# Fitting a helical minibinder to a C-type lectin surface

The surface covered by this binder centres on a largely hydrophobic helix of the target, a C-type lectin domain-containing protein from Erpetoichthys calabaricus. On one side lie a strand and a loop bearing charged and polar groups, and on the other lie loops with exposed backbone.

Target sequence: DILVTFLSFSSIIAVSFSANPPIVCDKANGWDNFGSSCYKVKDNTKTWLSSRRDCINEGGDLVSIESPSENQYVILVKLNFNLFNNSFLATSDVWTGLNDLEISNYFTWSSSDIVRFTYWDSGEPNNHNGENCVEMGITANGSSYWNDLNCDAMRDWICQIPKETWLR

Starting minibinder, 75 residues: EESSSSEAEEILKKAEQIAMKIDAAKNDGDYDDFIDQILDLVISARSVLADLDDDDADEIISAFDELMEKFEELQ

A model of the two together, with the target as the first chain:
């Protein structure tokens, strides 16, 4: 069967009358779909903590990157966002959820996901001057690198929400 | 100007080609390969968009929005 009607407001509706409608990301509000999560780029630069609070208020956390595929997707979604917003910066830096705030030099995701993948730039993490938060730097040619940085630096960020969190 | 227009046409053609590959994959595709293909195209478009007028730039941006939607539907 085919669902012929979608409501434009936040009521819970089966997207179809099939047995298990798919969980979809809220594209209208900027959430992009990859794997088991939805991702949203934020471009009003904030400190790491303020960025994390924003993501928590959205129902998620700062992005955790657990595979090379996810790393490449985060690069793609940020650079595509830049095209959409006519941004031509030489580099695009975004906060991730990676930090060593609890135990110095022991990096964990703010989401509490197990750290299975890292992509540190050469010589990182260097832990200069209490650099406890991790950014992804993205070059115009699509290269990325992870760098620890003072958590008070102002960066764009990316939020991640598990798909099962969304209501329809 | 003609070089920029020719580069823009090539970008749109590649976007259409990737979209067709996604349509053909019918959930059988290697998602990693599509991420890389789209990313390469976004990078190429960045260098071209700087030299385009607003209308030509909007056309490319719309093509990428449609391409990303197709990729997301594949998943």
């Amino acid at each position: 069967d085919i669902l012929v009607t979608f409501l434009s407001f936040s009521s819970i509706i089966a997207v179809s009358f099939s047995a298990n409608p798919p969980i979809v990301c809220d594209k209208a509000n900027g959430w992009d779909n990859f794997g088991s999560s939805c991702y949203k780029v934020k471009d009003n630069t904030k400190t790491w903590l303020s960025s994390r609070r924003d993501c928590i208020n959205e129902g998620g956390d700062l992005v955790s990157i657990e595979s090379p595929s996810e790393n490449q997707y985060v690069i793609l979604v940020k650079l595509n966002f830049n095209l959409f917003n006519n941004s031509f910066l030489a580099t695009s830096d975004v906060w991730t959820g990676l930090n060593d705030l609890e135990i110095s030099n022991y990096f964990t995701w703010s989401s509490s996901d197990i750290v299975r993948f890292t992509y540190w730039d050469s010589g990182e993490p260097n832990n200069h001057n209490g650099e406890n938060c991790v950014e992804m730097g993205i070059t115009a040619n699509g290269s990325s690198y992870w760098n620890d940085l003072n958590c008070d630096a102002m960066r764009d960020w990316i939020c991640q929400i598990p798909k099962e969190t969304w209501l329809r | 100007e003609e070089s920029s227009s020719s580069e823009a046409e090539e970008i749109l053609k590649k976007a259409e080609q990737i979209a067709m590959k996604i349509d053909a994959a019918k959930n059988d595709g290697d998602y990693d390969d599509f991420i890389d293909q789209i990313l390469d195209l976004v990078i190429s478009a960045r260098s071209v968009l700087a030299d385009l007028d607003d209308d030509d730039a909007d056309e490319i941006i719309s093509a990428f929005d449609e391409l990303m939607e197709k990729f997301e539907e594949l998943q």

The binder meets this surface mainly through its second and third helices. All structures and shifts in binding described here are computed by a model that evaluates predicted interfaces, and none is measured. Each mutant is made from the incumbent, the best design so far, and compared with it. Changes always refer to the binder.

## The central helix and its borders

Q: What follows from I38V, in helix 2?

A: Predicted binding is weaker, so the starting design stays. Both side chains rest on target Leu76, but valine is a carbon smaller and may fill the space less well. Binder Glu72 also loses its packing against target Lys27 and its backbone hydrogen bond to target Asn33.

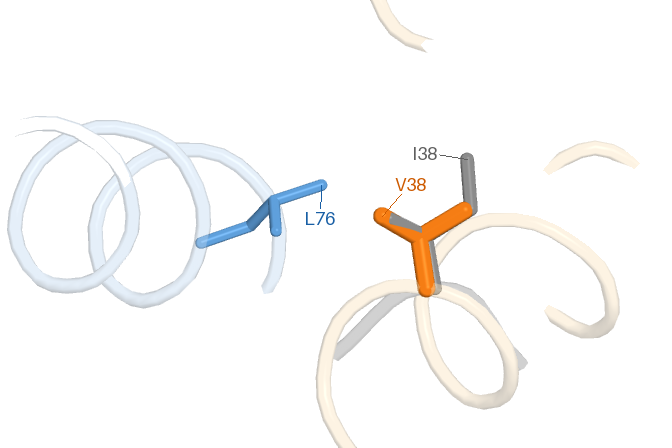
I38V beside target Leu76, with the old side chain gray, the new one orange and the target blue. The close-ups each come from a single predicted structure, whose polar contacts are dashed; some don't hold up in repeat predictions, and the text doesn't count them.

Q: How do D32Q and I38M in helix 2 fare with D65F and E72K in helix 3?

A: The mutant comes out far behind in the prediction. Binder Gln32, Met38 and Phe65 keep their respective target partners, Ser69, Leu76 and Phe84. The charge reversal at binder position 72 moves its salt bridge from target Lys27 to target Asp32. Hydrogen bonds vanish between binder Asp36 and target Gln72, and between binder Arg46 and the backbone of target Leu89. These losses may matter, but no single change can be blamed.

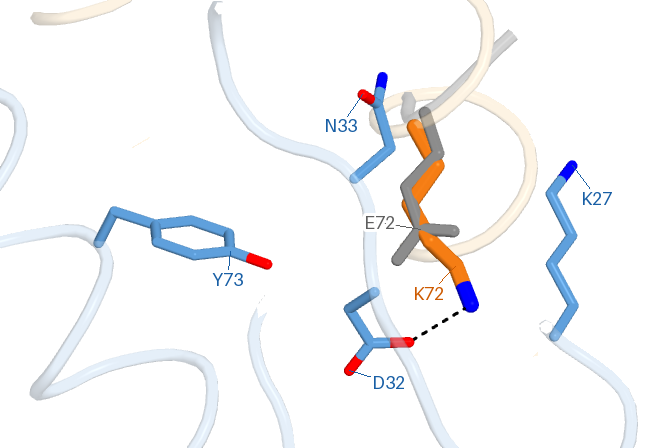
E72K with target Lys27, Asp32, Asn33 and Tyr73.

Q: What does M68N do in helix 3?

A: It is predicted to diminish binding. Methionine lies against target Leu76, whereas asparagine hydrogen-bonds to target Asn80. The new bond apparently cannot repay the lost hydrophobic contact, and the backbone-mediated bonds to target Leu89 and Asn33 from binder Arg46 and Glu72 also go.

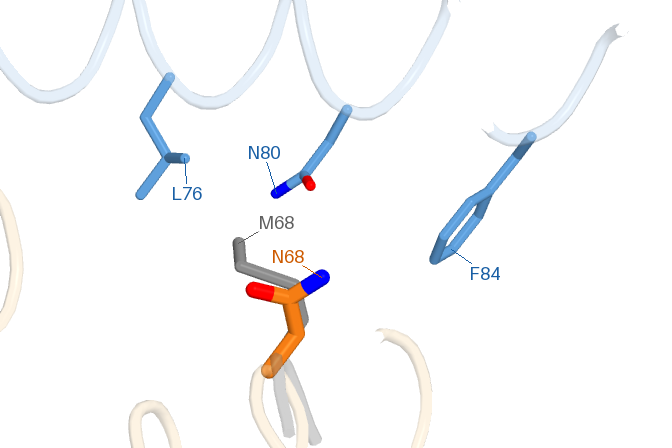
M68N with target Leu76, Asn80 and Phe84.

Q: What happens when V42I in helix 2 joins I61M, D65F and E72S in helix 3?

A: This mutant is less likely to bind, by the model. Binder Ile42 keeps target Leu79 but trades Leu83 for Leu76 and Asn80. Binder Met61 touches target Leu83 as well as Phe84, which binder Phe65 only grazes. Binder Ser72 cannot keep the salt bridge to target Lys27, although binder Glu69 forms one instead. The cost cannot be assigned to one change.

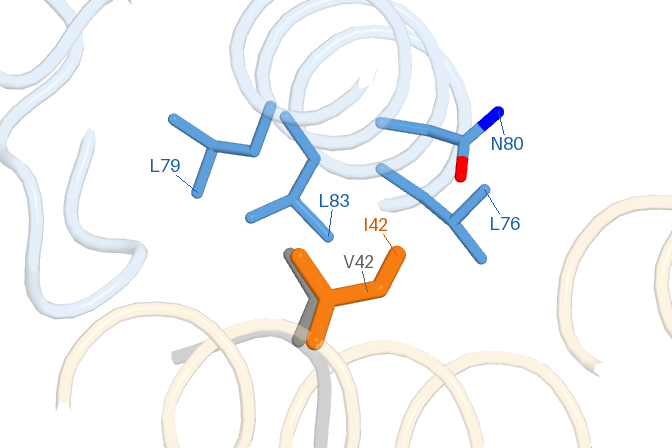
V42I among target Leu76, Leu79, Asn80 and Leu83.

Q: How does F64I, in helix 3, compare?

A: It is predicted to boost binding and becomes the incumbent. Phenylalanine sits against target Leu83, while the smaller isoleucine only brushes target Asn80 and Leu83. Binder Asp65 also leaves target Phe84. The contacts do not explain the gain.

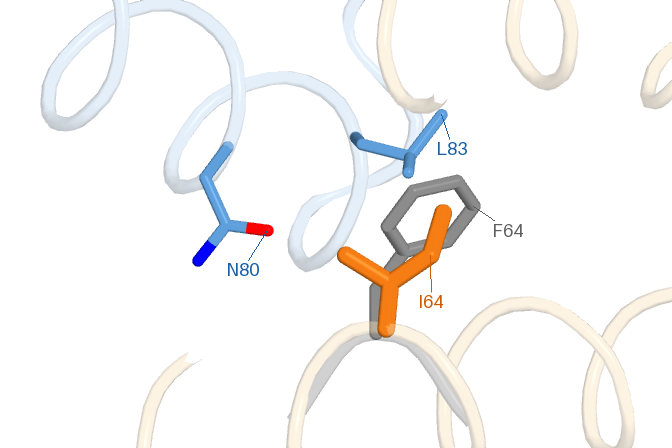
F64I near target Asn80 and Leu83.

Q: What is the effect of I35L, in helix 2?

A: Predicted binding is much weaker. Isoleucine nestles among target Phe34, Gln72, Tyr73 and Leu76, and leucine keeps them all while adding target Ser69. Moving the side chain's branch may spoil the fit in this design, but the contacts show no clear cause.

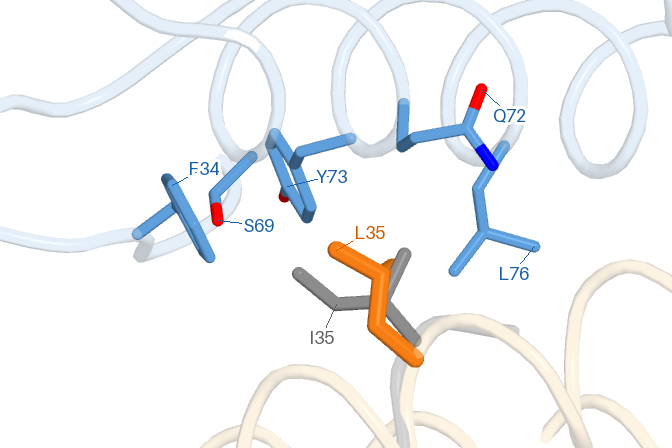
I35L among target Phe34, Ser69, Gln72, Tyr73 and Leu76.

Q: Where does A45Y, further along helix 2, leave the design?

A: It comes out behind in the prediction. Tyrosine touches target Leu83 just as alanine does. Despite gains elsewhere, binder Val42 loses target Leu79 and binder Leu49 loses target Leu83, suggesting that the ring crowds its neighbours.

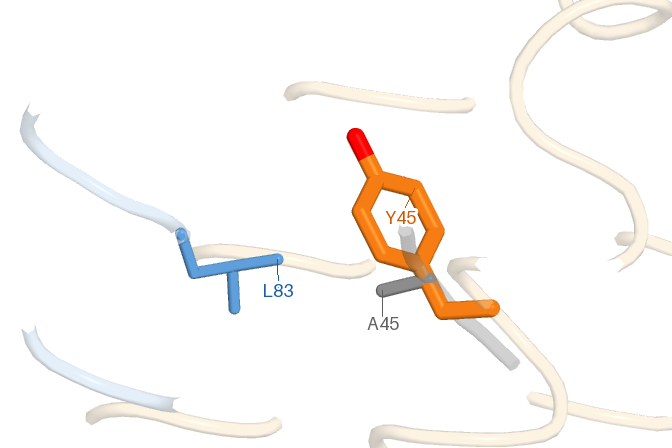
A45Y beside target Leu83.

## The charged edge

Q: What comes of Y31E, L49M and A50P in helix 2, with E72Q in helix 3?

A: The set is predicted to be tolerated, with no clear gain, and is not kept. Binder position 31 still has no steady partner, Met49 retains target Leu83 and Phe88, and binder Pro50 meets Phe88 more fully than alanine. Binder Gln72 gives up the salt bridge to target Lys27 but hydrogen-bonds to target Asp32. The binder's own Asp32 loses its bond to target Ser69. Gains and losses may cancel.

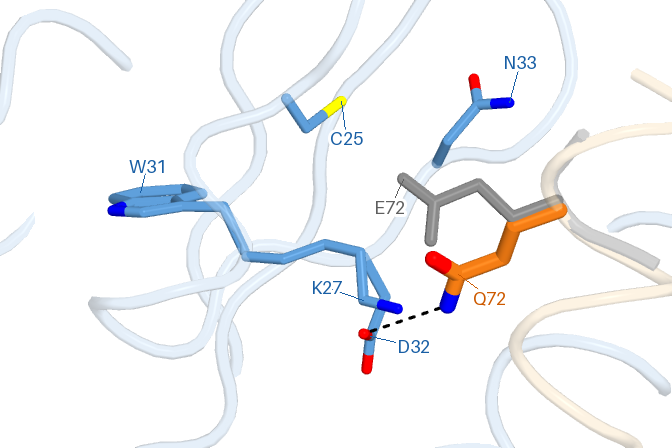
E72Q with target Lys27, Asp32 and Asn33.

Q: What does E72H do on its own?

A: Predicted binding is about unchanged, and the incumbent stands. Glutamate pairs with target Lys27 but sits near the like charge of target Asp32. Histidine removes both attraction and repulsion and hydrogen-bonds to target Tyr73, while binder Glu69 takes over the salt bridge. The exchange appears even.

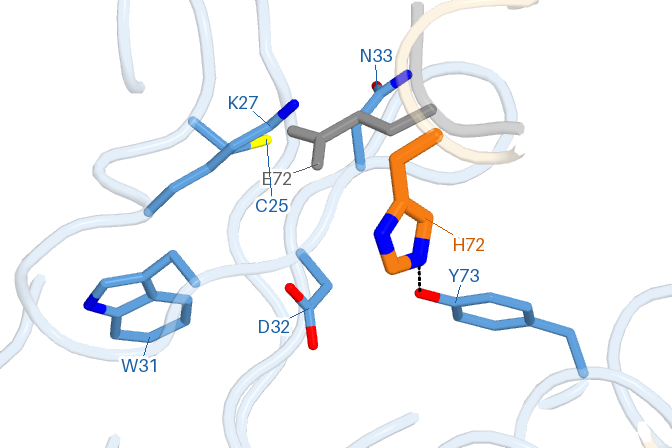
E72H with target Lys27, Asp32, Asn33 and Tyr73.

Q: How do I22L, D36N, I61K and E72Q, spread over all three helices, fare together?

A: They are predicted to be advantageous, and all four pass into the new incumbent. Binder Leu22 makes no steady contact, and binder Asn36 preserves the hydrogen bond to target Gln72. Binder Lys61 lies against target Phe84 as isoleucine does, but its polar tip allows a new bond to target Asn86. Binder Gln72 again replaces repulsion from target Asp32 with a hydrogen bond, and binder Asp65 regains target Phe84. The new bonds plausibly help, though no change is isolated.

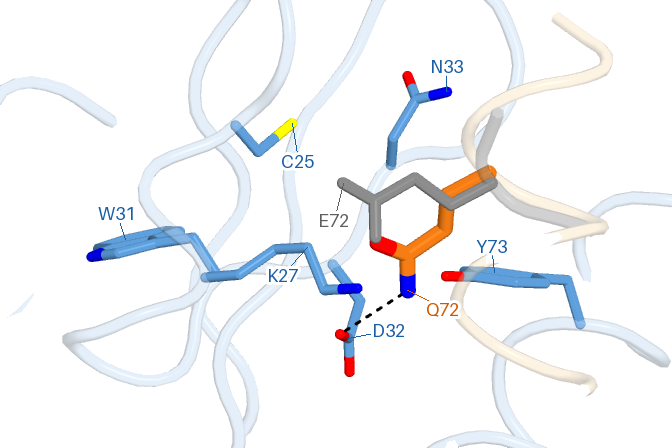
E72Q with target Lys27, Asp32, Asn33 and Tyr73.

## The loops facing helix 2

Q: What results from A45R and R46M in helix 2, with K61F and D65Y in helix 3?

A: The combination is predicted to be severely damaging. Binder Arg46 hydrogen-bonds to the backbone of target Phe88 and Leu89, whereas methionine offers only nonpolar contact with target Leu83 and Phe88. Binder Phe61 likewise gives up the bond to target Asn86. Binder Arg45 and Tyr65 keep their predecessors' partners. Losing the polar links to this loop is a plausible cause.

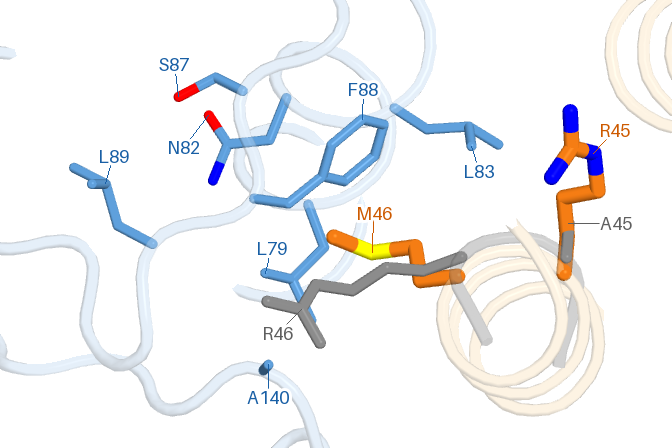
R46M and A45R near target Leu83, Phe88, Leu89 and Ala140.

Q: How does I43Y, in helix 2, turn out?

A: The mutant is far less likely to bind, by the model. Isoleucine rests on target Asn141. Tyrosine instead reaches target Leu79 and Gly142, bonding to the glycine backbone. Meanwhile binder Val42 loses target Asn80, and binder Arg46 loses its bond to target Leu89, so the bulky ring may disturb the nearby fit.

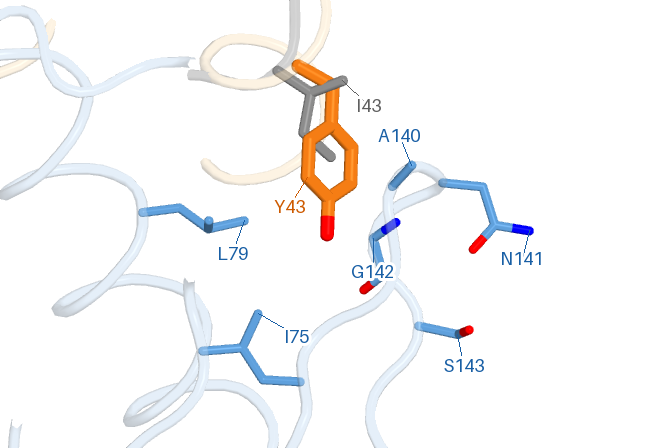
I43Y with target Leu79, Asn141 and Gly142.

Q: What about D32Q and R46Y in helix 2, I64Y in helix 3 and Q75E at the tail?

A: Together they are predicted to diminish binding sharply. Binder Tyr46 still touches target Phe88 and Ala140 but lacks arginine's backbone bonds. Binder Tyr64 settles on target Leu83, while binder Val42 loses both that residue and target Asn80. Binder Gln32 keeps the bond to target Ser69, and binder Glu75 trades contact with target Phe34 for a bond to target Asn33. Lost loop bonds and displaced packing may both contribute.

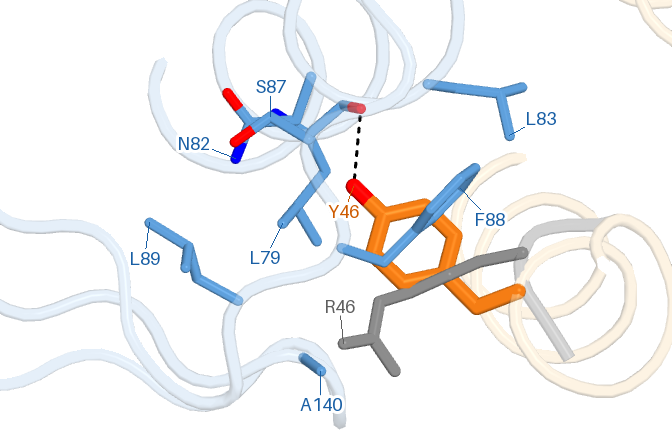
R46Y with target Asn82, Phe88, Leu89 and Ala140.

Q: What follows from S44A, also in helix 2?

A: It comes out level in the prediction and is not retained. Neither residue steadily touches the target, which probably explains the indifference.

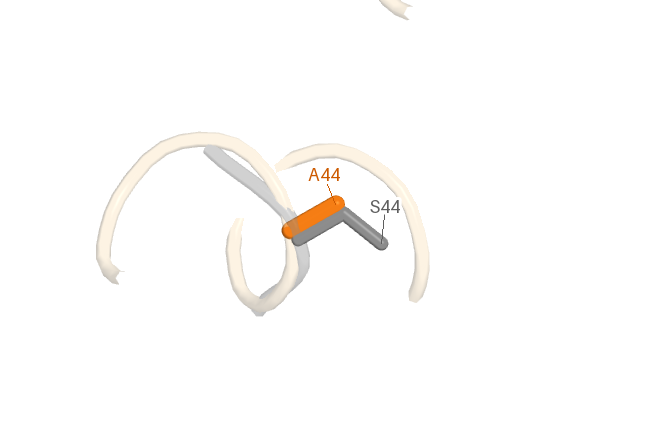
S44A, with no target residue near enough to draw.

## Between the central helix and the edge strand

Q: How does the design respond to E2M in helix 1, I35L and R46L in helix 2, and E69D in helix 3?

A: The set is predicted to be tolerated, leaving the incumbent in place. Binder Met2 has no steady partner, and binder Leu35 loses target Leu76. Binder Leu46 exchanges the loop bonds for contact with target Leu79, Asn82 and Leu83, while binder Asp69 forms a salt bridge with target Lys27. Since I35L alone is very costly in an earlier incumbent, something here may compensate. Evidently the bonds from binder Arg46 are not indispensable in every setting.

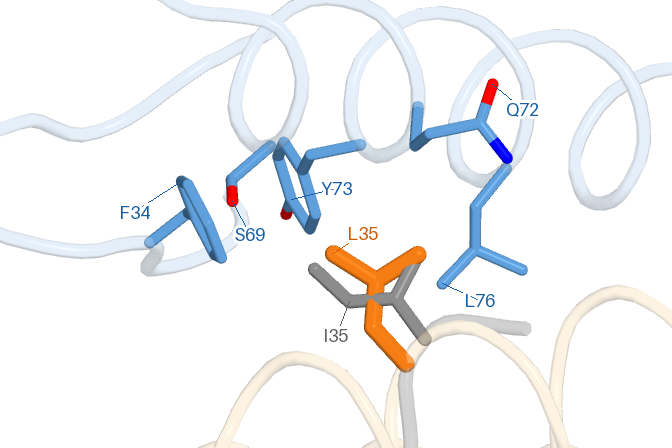
I35L with target Phe34, Gln72, Tyr73 and Leu76.

Q: What do D30G in a loop, I38V in helix 2, and E69D and Q72N in helix 3 do together?

A: Predicted binding is weaker. Binder position 30 has no steady contact either way, and binder Asp69 again pairs with target Lys27. The shorter binder Asn72 holds target Asn33 but no longer reaches target Lys27 or Asp32. Binder Val38 stays on target Leu76, yet its earlier result makes it a suspect too.

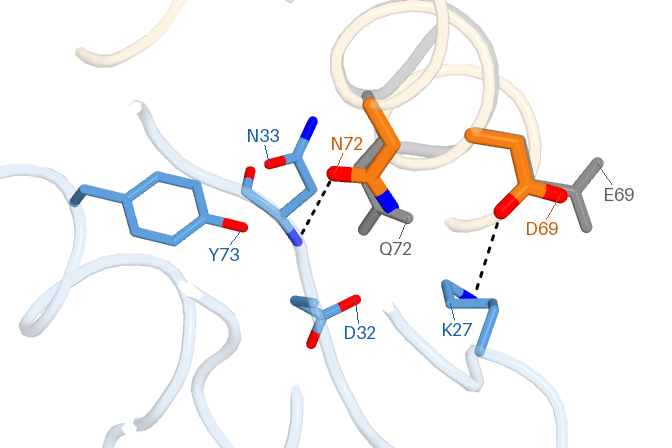
Q72N and E69D with target Lys27, Asp32, Asn33 and Tyr73.

Q: How do N36A, S47A and L49M in helix 2 fare with Q72H in helix 3?

A: The mutant is about as likely to bind as the incumbent, by the model, and is set aside. Binder Ala36 loses the bond to target Gln72, binder position 47 stays without a steady partner, and binder Met49 preserves leucine's contacts. Binder His72 gives up the bond to target Asp32 but adds bonds to target Tyr73 and the Asn33 backbone, perhaps offsetting the losses.

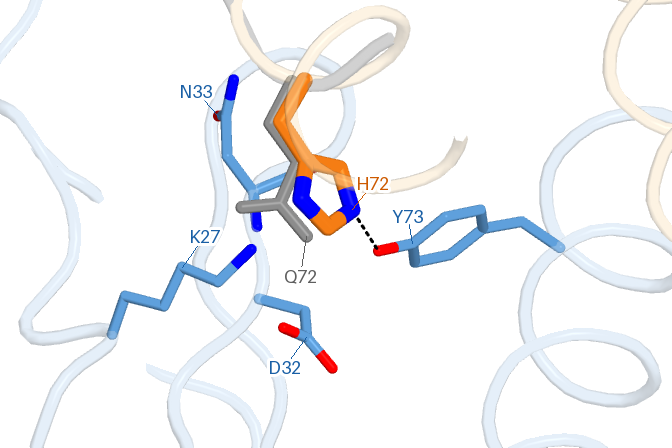
Q72H with target Lys27, Asp32, Asn33 and Tyr73.

Q: What is the effect of I35F, in helix 2?

A: It is predicted to be damaging and is not kept. The ring leaves target Phe34 and Tyr73 and meets target Ile75, which binder Leu39 loses. Binder Tyr31 gains contact with target Ser69 and Gln72, but binder Asp32 and Asn36 lose their hydrogen bonds to those residues. Phenylalanine seems too large for isoleucine's niche.

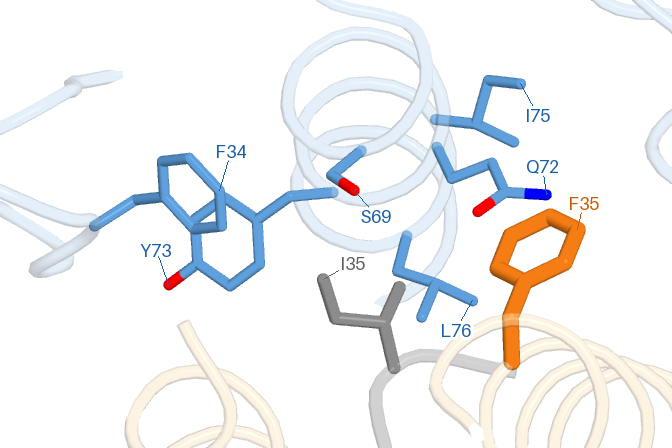
I35F among target Phe34, Gln72, Tyr73, Ile75 and Leu76.

## The whole interface

The best design carries F64I together with I22L, D36N, I61K and E72Q. It comes out ahead of the start in the prediction, and its interface is modelled with confidence.

Final sequence: EESSSSEAEEILKKAEQIAMKLDAAKNDGDYDDFINQILDLVISARSVLADLDDDDADEIKSAIDELMEKFQELQ

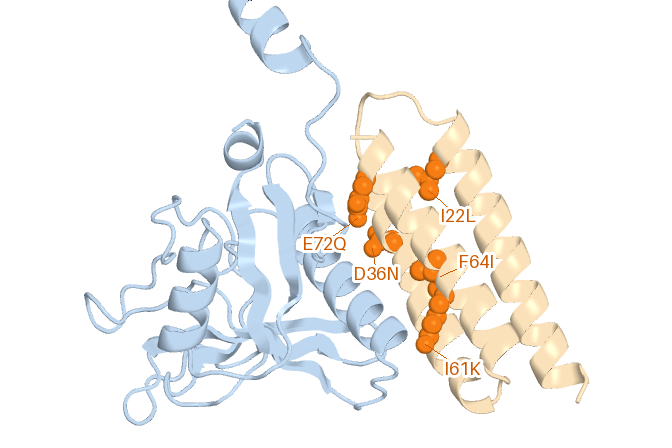
The final complex, with the target pale blue, the binder pale orange and side chains that differ from the start as orange spheres.

The predictions favor a closely fitted hydrophobic face over the target's central helix, formed by binder Ile35, Ile38, Leu39, Val42, Ala45, Leu49, Met68 and Phe71. Single changes support isoleucine at binder positions 35, 38, 43 and 64, alanine at 45 and methionine at 68.

Around this face, they favor polar side chains long enough to reach their partners. Binder Arg46 bonds to the target's loop backbone, binder Lys61 to target Asn86, and the neutral binder Gln72 to target Asp32. These preferences rest mostly on combined changes and are less certain: histidine is tolerated at 72, as is leucine at 46 in one combination.

The predictions argue against aromatic bulk at binder positions 35, 43, 45 and 64, against shortening Ile38, and against trading the hydrophobic contact of Met68 for a hydrogen bond.